# Nanobody designs against an archaeal dinitrogenase iron-molybdenum cofactor biosynthesis domain-containing protein

Target sequence: MVHVERIEFGEIVIEGRRYAHDVTIHPDGRVTPRSGGHHIRREEVEVVLREGAEVVVVGCGIYGVAKMREEDVEALRSKGAEIHLLKSPDAVEVLKKLSGKRRVGAIIHVTC

Starting nanobody, numbered sequentially along the chain: EVQLVESGGGLVQAGGSLRLSCVASGITFGNYAMAWYRQPPGNERDWVATINNWGTFYADSVKGRFTVSRDNAKNTLYLQMNSLEPEDTATYYCWDSRYDIWGQGTLVTVSS

Predicted starting complex, target first:
Amino acid sequence: MVHVERIEFGEIVIEGRRYAHDVTIHPDGRVTPRSGGHHIRREEVEVVLREGAEVVVVGCGIYGVAKMREEDVEALRSKGAEIHLLKSPDAVEVLKKLSGKRRVGAIIHVTC
Amino acid sequence: EVQLVESGGGLVQAGGSLRLSCVASGITFGNYAMAWYRQPPGNERDWVATINNWGTFYADSVKGRFTVSRDNAKNTLYLQMNSLEPEDTATYYCWDSRYDIWGQGTLVTVSS
């Protein structure tokens, strides 16, 4: 899993590279863009689970405005998914702790 | 009270096979991710394989040679290791994501 350095409103820095958009961080370390704004879909989480994520970290924005539907979170958890939904700065701190220790997938909203 | 116990390690010649088992007590396996990690002598613990509700997943170094599976009725996780190489020598650890617990490990030594 790649090293996340920091997050600021509107950007996240990963392995020295700036991303001025939302990202999916894959368990193998790839960083890809995500769309969807404040709506984080079940399918986005399932992408990283289908790649072998042991835990999924969802960054809900700097102010926590982005959301997953409670129904989607419950459905994934009932299938055994470990999902952490946090404001994105807190999500980055969790990613730093888990990096290199677990196979982590992440979906990070970088604005509100 | 919650424990994972690995077994099945031993000394084997290169090209040989072993099957590791990890038996849980104090918990019941479910849909949650479980994994095998290994620690080669003098090195850090490396990911080997993960099973979750979405499939089975392998490190590139073991893909095609190792197979992870589980039998929830027996509370047992397995690692079938085929075509073993000297670089597979390590202590193998079972991990359970729900309780974030590790077994004590079982040593696998592959001689040339």
């Amino acid at each position: 899993m790649v090293h996340v350095e920091r997050i600021e409103f509107g950007e996240i820095v990963i392995e020295g590279r700036r991303y001025a958009h939302d990202v999916t961080i894959h368990p193998d370390g790839r960083v890809t863009p995500r769309s969807g704004g404040h709506h984080i879909r079940r399918e986005e989480v399932e992408v990283v689970l289908r790649e072998g994520a042991e835990v999924v970290v969802v960054g809900c924005g700097i102010y926590g405005v982005a959301k997953m539907r409670e129904e989607d979170v419950e459905a994934l958890r009932s299938k055994g998914a470990e999902i952490h939904l946090l404001k994105s700065p807190d999500a980055v701190e969790v990613l730093k702790k888990l990096s290199g220790k677990r196979r982590v997938g992440a979906i990070i909203h970088v604005t509100c | 009270e919650v424990q994972l116990v690995e077994s099945g390690g031993g000394l084997v010649q290169a090209g040989g096979s072993l099957r590791l088992s990890c038996v849980a007590s104090g918990i019941t396996f479910g849909n949650y991710a479980m994994a095998w990690y290994r620690q080669p002598p003098g090195n850090e613990r490396d990911w080997v394989a993960t099973i979750n509700n979405w499939g089975t997943f392998y490190a590139d170094s073991v893909k095609g040679r190792f197979t992870v599976s589980r039998d929830n009725a027996k509370n047992t996780l397995y690692l079938q290791m085929n075509s073993l190489e000297p670089e597979d020598t390590a202590t193998y650890y079972c991990w359970d994501s729900r309780y974030d617990i590790w077994g004590q490990g079982t040593l696998v030594t592959v001689s040339s």

All structures and outcomes here are model predictions, and no binding was measured.

## Design 1: N52L/W54H

In the binder's CDR2, N52 hydrogen-bonds to the backbone of target L49 and A53, while W54 packs against target L49, R50, K79 and A81. The N52L/W54H variant's predicted binding falls far below the baseline, which is the best design so far and here the starting sequence.

The model finds no reliable pose. Leucine cannot make asparagine's hydrogen bonds and histidine covers less surface than tryptophan, so either could be responsible. Both are dropped.

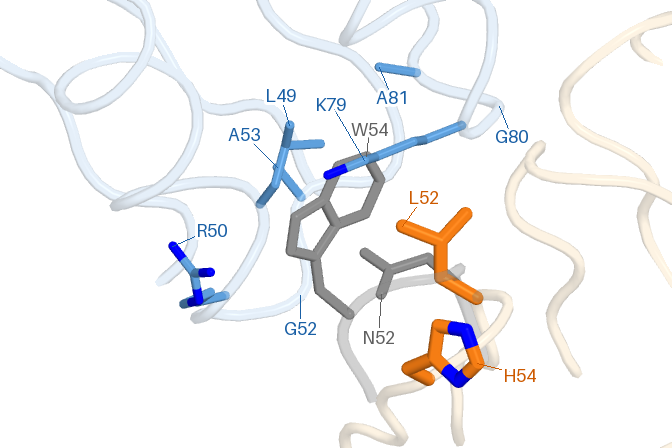
N52L/W54H is overlaid on the earlier pose near target L49, A53 and K79, with old side chains gray, new ones orange and target residues blue. Only one of the repeated predictions is pictured each time, with dashes for its possible hydrogen bonds; the discussion ignores those that don't recur across predictions.

## Design 2: N53S

The binder's N53, in CDR2, rests against target K79. The predicted binding call for N53S is a gain, and it joins the baseline.

Serine keeps that packing and adds a hydrogen bond to the K79 backbone, while binder N31 gains one to the backbone of target G80. The shorter side chain probably lets the loops approach these backbone groups. The gain comes even though binder T50 stops packing on target E54 and binder D100 loses its salt bridge to target R102.

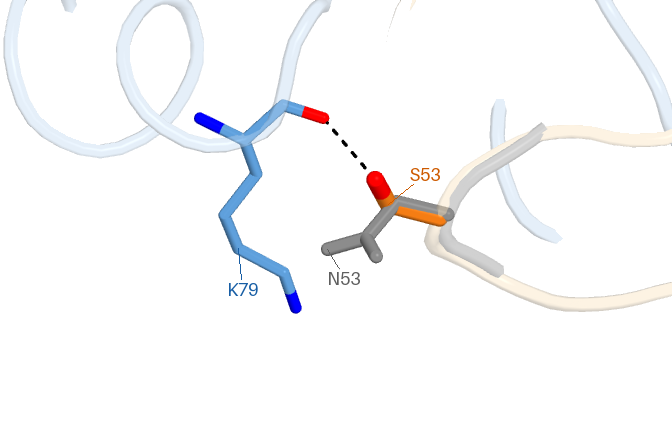
N53S is shown beside target K79.

## Design 3: W95R/S97D

In CDR3, binder W95 packs against target E54 and R102, and S97 only grazes those residues and target E82. The modelled effect of W95R/S97D on binding is strongly negative.

No dependable pose emerges. Aspartate at 97 may be repelled by the target's glutamates, but the pair also removes a large aromatic surface, and this design cannot separate the two effects.

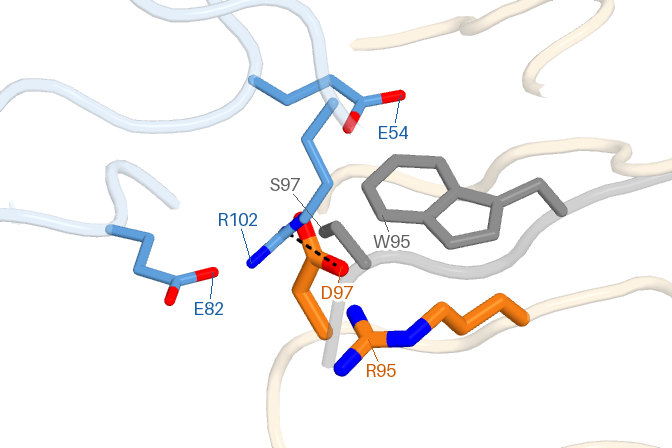
W95R/S97D is shown with target E54, E82 and R102.

## Design 4: F57Y/S97D

Binder F57, in CDR2, lies across target R50, E51 and G52, while S97 makes only glancing contact around target E54. With F57Y/S97D in place, binding is predicted to be much weaker than for the baseline.

The model cannot place this variant with confidence. S97D has now appeared in two large losses, which casts suspicion on an acid there, though the added hydroxyl at 57 could also be costly.

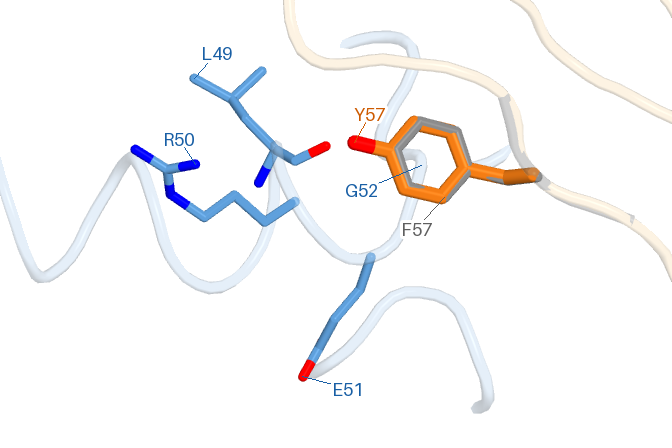
F57Y is overlaid on the earlier pose beside target R50, E51 and G52.

## Design 5: N52V/F57W

Binder N52 bonds to the backbone of target L49 and A53, and F57 covers target R50 through G52. The N52V/F57W variant is predicted to underperform the baseline by a wide margin.

Its pose is unresolved. Valine removes the hydrogen-bonding amide and tryptophan adds bulk, and either might disrupt the fit of CDR2.

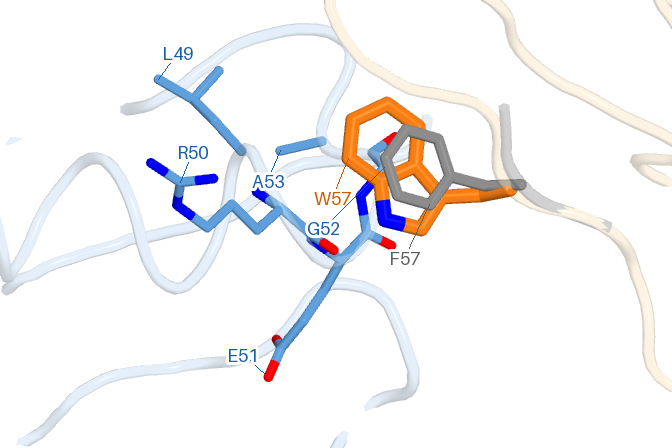
F57W is overlaid on the earlier pose near target L49 through A53.

## Design 6: A33Y

The binder's A33, in CDR1, lightly brushes target E54 and G80. The computed binding call for A33Y is a large loss.

There is no trustworthy pose to inspect. Tyrosine may simply lack room among this baseline's side chains, which include the bulky W95 at target E54.

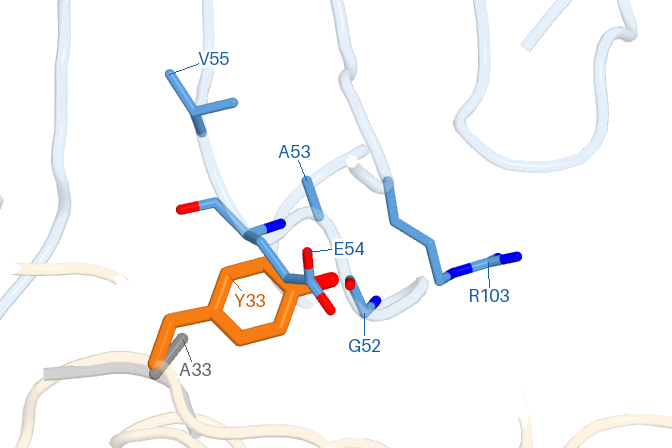
A33Y is overlaid on the earlier pose near target G52, A53, E54 and R103.

## Design 7: Y32R/F57P

Binder Y32, in CDR1, makes marginal contact with target G80, and F57 packs on target R50, E51 and G52. The predicted effect of Y32R/F57P on binding is positive, so both substitutions carry forward.

R32 has no stable contact with the target, and P57 keeps E51 and G52 but leaves R50. Binder T50 now packs on target G52, W54 reaches target E46, and S97 makes a backbone hydrogen bond to target R102. Hydrogen bonds are lost from binder N31 to target G80, T50 to target E54, and N52 to target A53. Compact, rigid proline may let CDR2 settle differently, but neither substitution is tested alone.

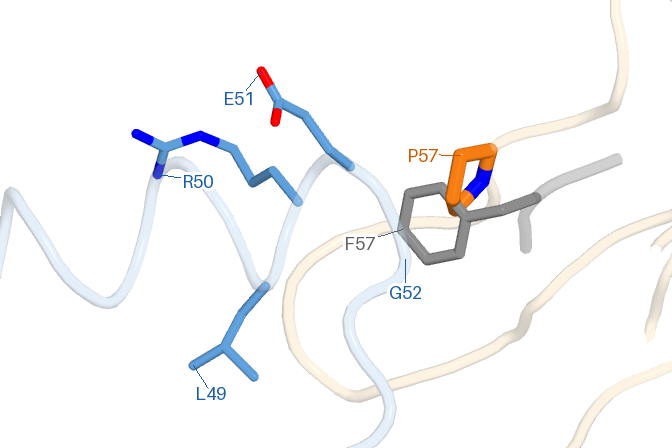
F57P is shown with target L49, R50, E51 and G52.

## Design 8: A33Y/W95R

Binder A33 now has no consistent target contact, and W95 packs against target E54 and R102. With A33Y/W95R in place, predicted binding is stronger than for the baseline, and both are adopted.

Y33 hydrogen-bonds to the backbone of target G52 and packs on target A53 and E54. R95 packs on E54 and forms a salt bridge with it, despite lying near the like-charged target R102. Binder S97 also packs on E54 and gives up its bond to R102. Binder Y37 loses its bond to E54, and P57 leaves target G52.

Both substitutions appeared in earlier losses. Flexible arginine may make room for tyrosine, although Y32R/F57P is now present too and S97D is absent, so the explanation is uncertain.

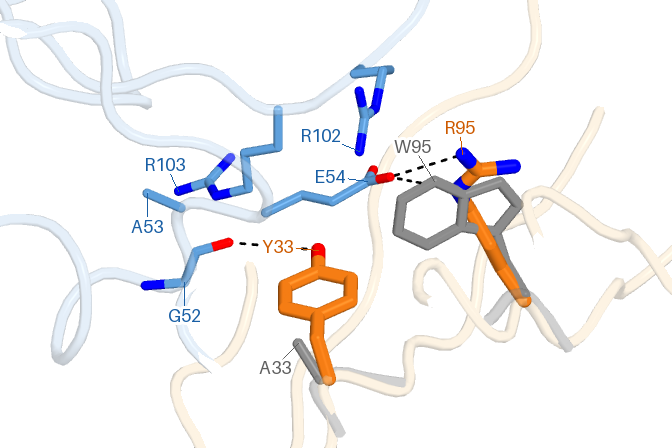
A33Y/W95R is shown with target G52, A53, E54, R102 and R103.

## Design 9: P57E

Binder P57 packs on target E51. The P57E variant's modelled binding underperforms the baseline, so proline stays.

Glutamate still touches E51, but the hydrogen bond to the target G52 backbone passes from binder Y33 to T50. Placing an acid beside an acid and giving up proline's rigidity are both plausible costs.

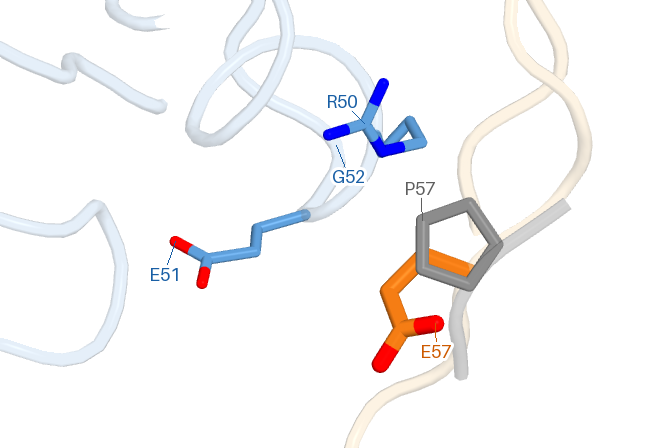
P57E is shown beside target R50, E51 and G52.

## Design 10: N31L/W54D

Binder N31, in CDR1, packs on target K79, and W54 spans target E46, L49, R50, L76, K79 and A81. The predicted binding call for N31L/W54D is a severe loss.

The model settles on no convincing pose. A small, charged aspartate is a poor match for the leucines and aliphatic stems that tryptophan covers. That is the likelier cause, though N31L may contribute.

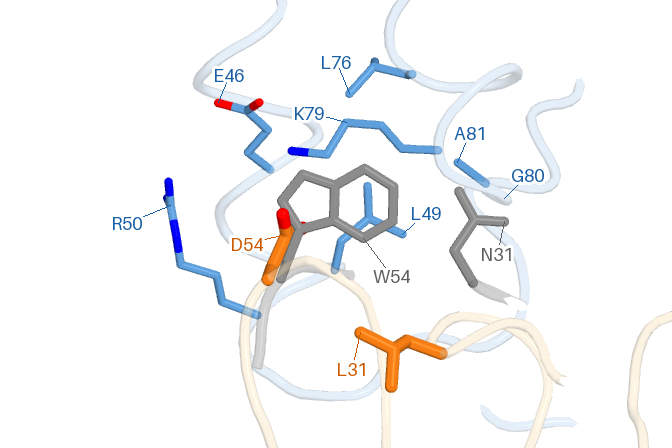
N31L/W54D is overlaid on the earlier pose near target E46, L49, L76, K79 and A81.

## Design 11: Y33N/R95K

Binder Y33 bonds to the target G52 backbone and packs on target A53 and E54, while R95 forms a salt bridge with E54. The computed effect of Y33N/R95K on binding is neutral, and the baseline is kept.

Lysine preserves the salt bridge, and N33 bonds to the backbone of target A53 instead. New hydrogen bonds join binder N31 to target K79, Y37 to target E54, and S97 to target R102. A positive charge at 95 and a backbone-bonding group at 33 seem to matter more than the exact residues.

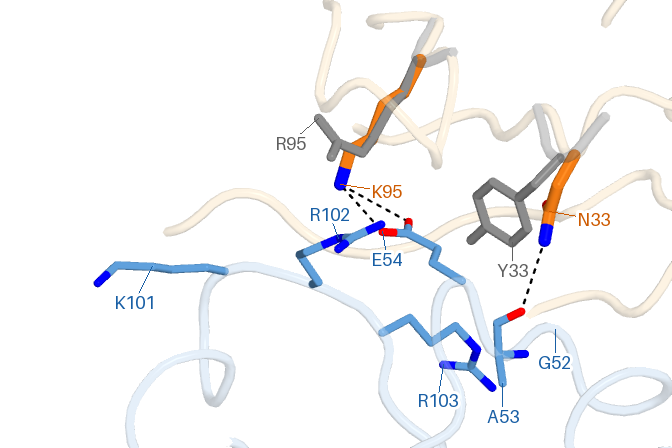
Y33N/R95K is shown with target G52, A53, E54 and R102.

## Design 12: S53Y/P57Y

Binder S53 packs on target K79 and bonds to its backbone, and P57 touches target E51. With S53Y/P57Y in place, binding is expected to be far weaker than for the baseline.

Y53 keeps the packing but loses the bond. Y57 covers target R50 through G52 and bonds to the R50 backbone, and binder Y37 bonds to the backbone of target R103. However, binder Y33 loses its bond to target G52 and W54 leaves target A81, suggesting that the added bulk displaces useful contacts.

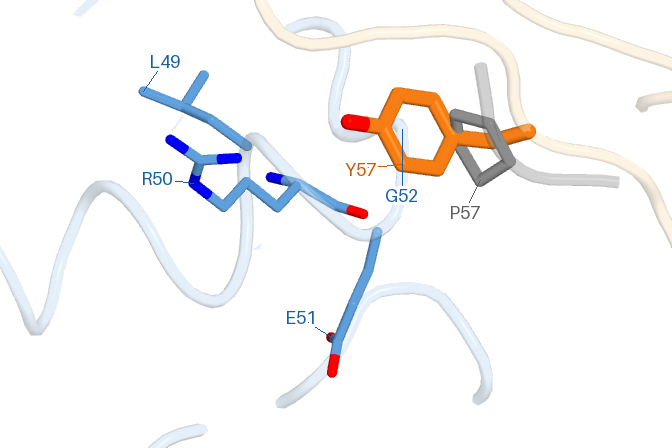
P57Y is shown with target L49, R50, E51 and G52.

## Design 13: T50N/N52M

In CDR2, binder T50 packs on target G52, and N52 bonds to the backbone of target L49. The T50N/N52M variant is predicted to underperform the baseline.

N50 only skims G52, and M52 sits loosely by target L49 and A53. Every design with a nonpolar residue at binder 52 has lost ground, which points to the missing hydrogen bond, although each carries a second substitution.

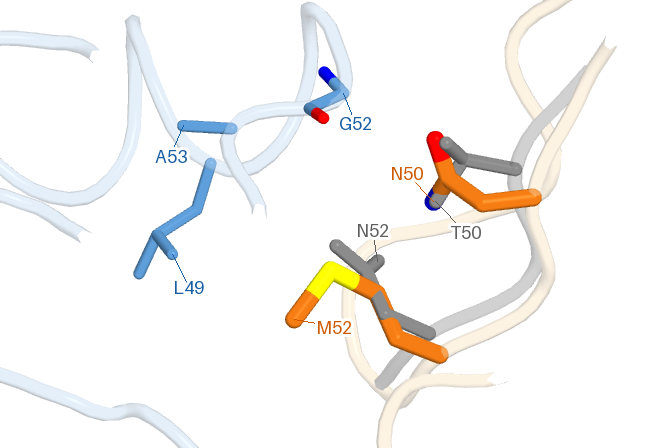
T50N/N52M is shown with target L49, G52 and A53.

## Design 14: S53D/S97Y

Binder S53 bonds to the target K79 backbone, and S97 packs on target E54. The modelled binding call for S53D/S97Y is a large loss.

Both new residues still pack against the same partners, but D53 loses the backbone bond and gains no salt bridge with the lysine. Binder Y33 shifts its bond from target G52 to A53. Aspartate's inability to donate a hydrogen bond may matter, as may crowding by Y97.

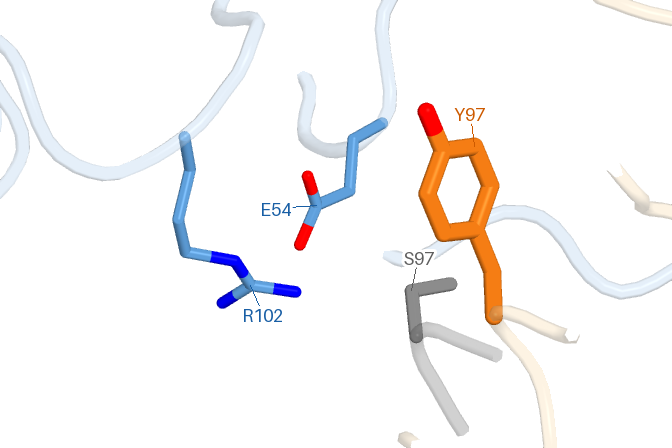
S97Y is shown with target E54 and R102.

## Design 15: T50A

Binder T50 rests on target G52. The predicted effect of T50A on binding is neutral, and threonine is retained.

Alanine makes no lasting target contact, while binder P57 picks up G52. Threonine's packing therefore appears dispensable. This also shifts suspicion in design 13 toward N52M, though asparagine at 50 could have its own cost.

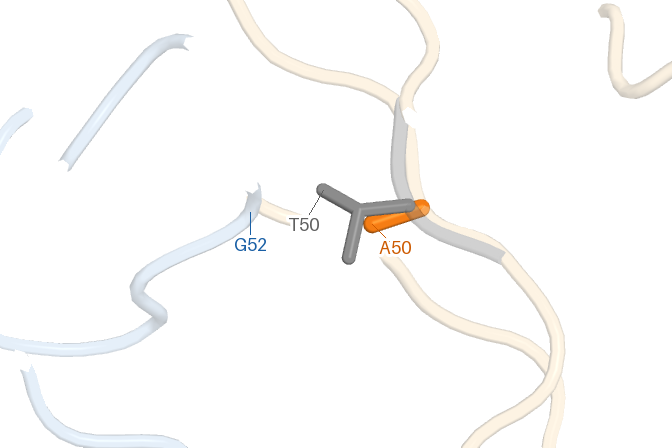
T50A is shown beside target G52.

## Design 16: P57Y

Binder P57 contacts target E51. With P57Y alone in place, computed binding is much weaker than for the baseline.

Tyrosine packs on target R50 and G52 instead, and binder Y37 again bonds to the target R103 backbone. These contacts do not explain the loss, so the ring's bulk or a change in loop shape may be responsible. P57Y is enough to produce a drop like that of design 12, leaving the effect of S53Y unknown.

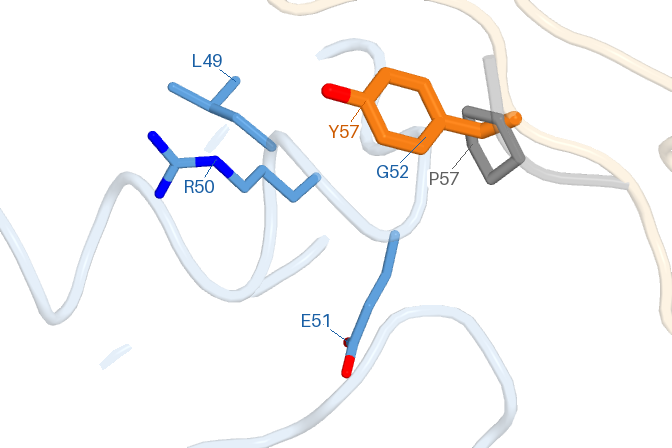
P57Y is shown beside target L49 through G52.

## Design 17: R95E

Binder R95 packs on target E54 and pairs with its charge, while lying close to target R102. The R95E variant's predicted binding falls well short of the baseline.

The packing and salt bridge disappear, leaving E95 facing the like-charged E54. Since arginine, lysine and the original tryptophan can all pack here, the target's E54 seems to govern this position more than R102 does.

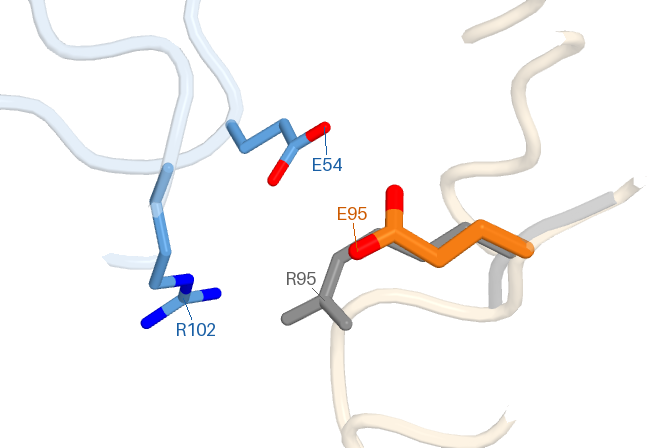
R95E is shown with target E54 and R102.

## Design 18: P57H/R95H

Binder P57 touches target E51, and R95 holds the salt bridge to target E54. The predicted binding call for P57H/R95H is a heavy loss.

H57 packs on target R50 through G52 and bonds to the R50 backbone. H95, shorter than arginine and mostly uncharged, scarcely reaches target E54 or R102. Binder Y37 gains hydrogen bonds to target E54 and R103, and S97 to the E54 backbone, but these apparently do not compensate. Either the lost salt bridge or the ring at 57 could account for the drop.

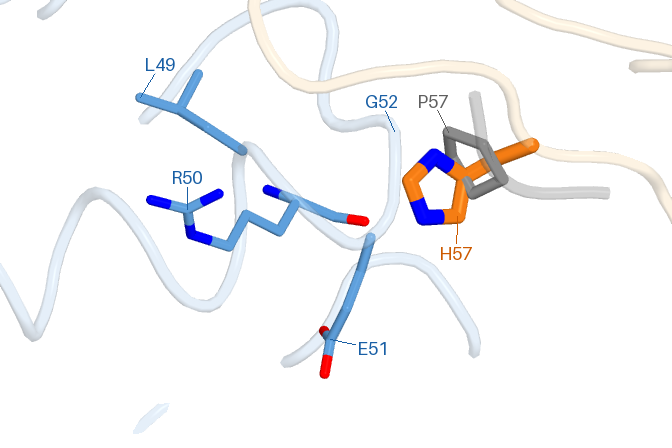
P57H is shown with target L49, R50, E51 and G52.

## What the predictions favor

Design 8 is the best overall, carrying Y32R/A33Y/N53S/F57P/W95R. Its predicted binding is far better than that of the starting nanobody, and its interface is modelled with confidence.

Its sequence: EVQLVESGGGLVQAGGSLRLSCVASGITFGNRYMAWYRQPPGNERDWVATINSWGTPYADSVKGRFTVSRDNAKNTLYLQMNSLEPEDTATYYCRDSRYDIWGQGTLVTVSS

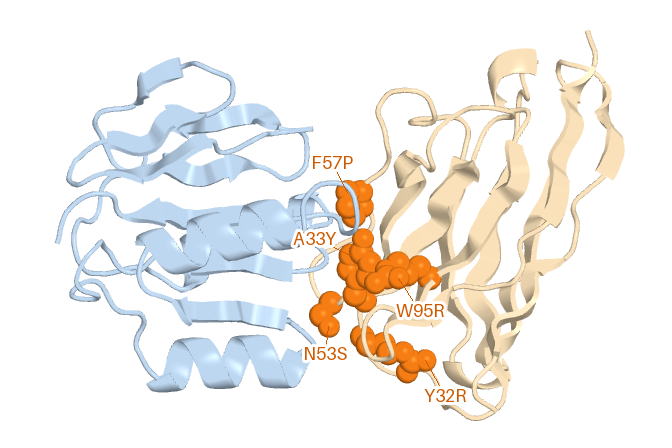
The whole complex is shown with the target pale blue, the binder pale orange and side chains that differ from the start as orange spheres.

The predictions favor a large hydrophobic side chain at binder 54, where tryptophan covers the target's helical surface around L49, L76 and K79. They also favor a long, positive side chain at binder 95 to pair with target E54. Arginine serves, as does lysine alongside N33.

Around these anchors, the favored residues hydrogen-bond to the target's backbone: binder N52 to target L49, S53 to target K79, and Y33 or N33 to target G52 or A53. Tyrosine at 33 depends on context, helping only in the design that also introduces R95. Proline is preferred at binder 57, against target E51, and serine remains the best-supported choice at 97. Binder N31 and framework W47 add packing on target K79 and R103 respectively, while 50 tolerates alanine.

The clearest things to avoid are glutamate at binder 95 and tyrosine or glutamate in place of P57. Nonpolar residues at 52, replacements for W54, and aspartate or tyrosine at 53 or 97 also look unfavorable, though that evidence comes only from paired substitutions.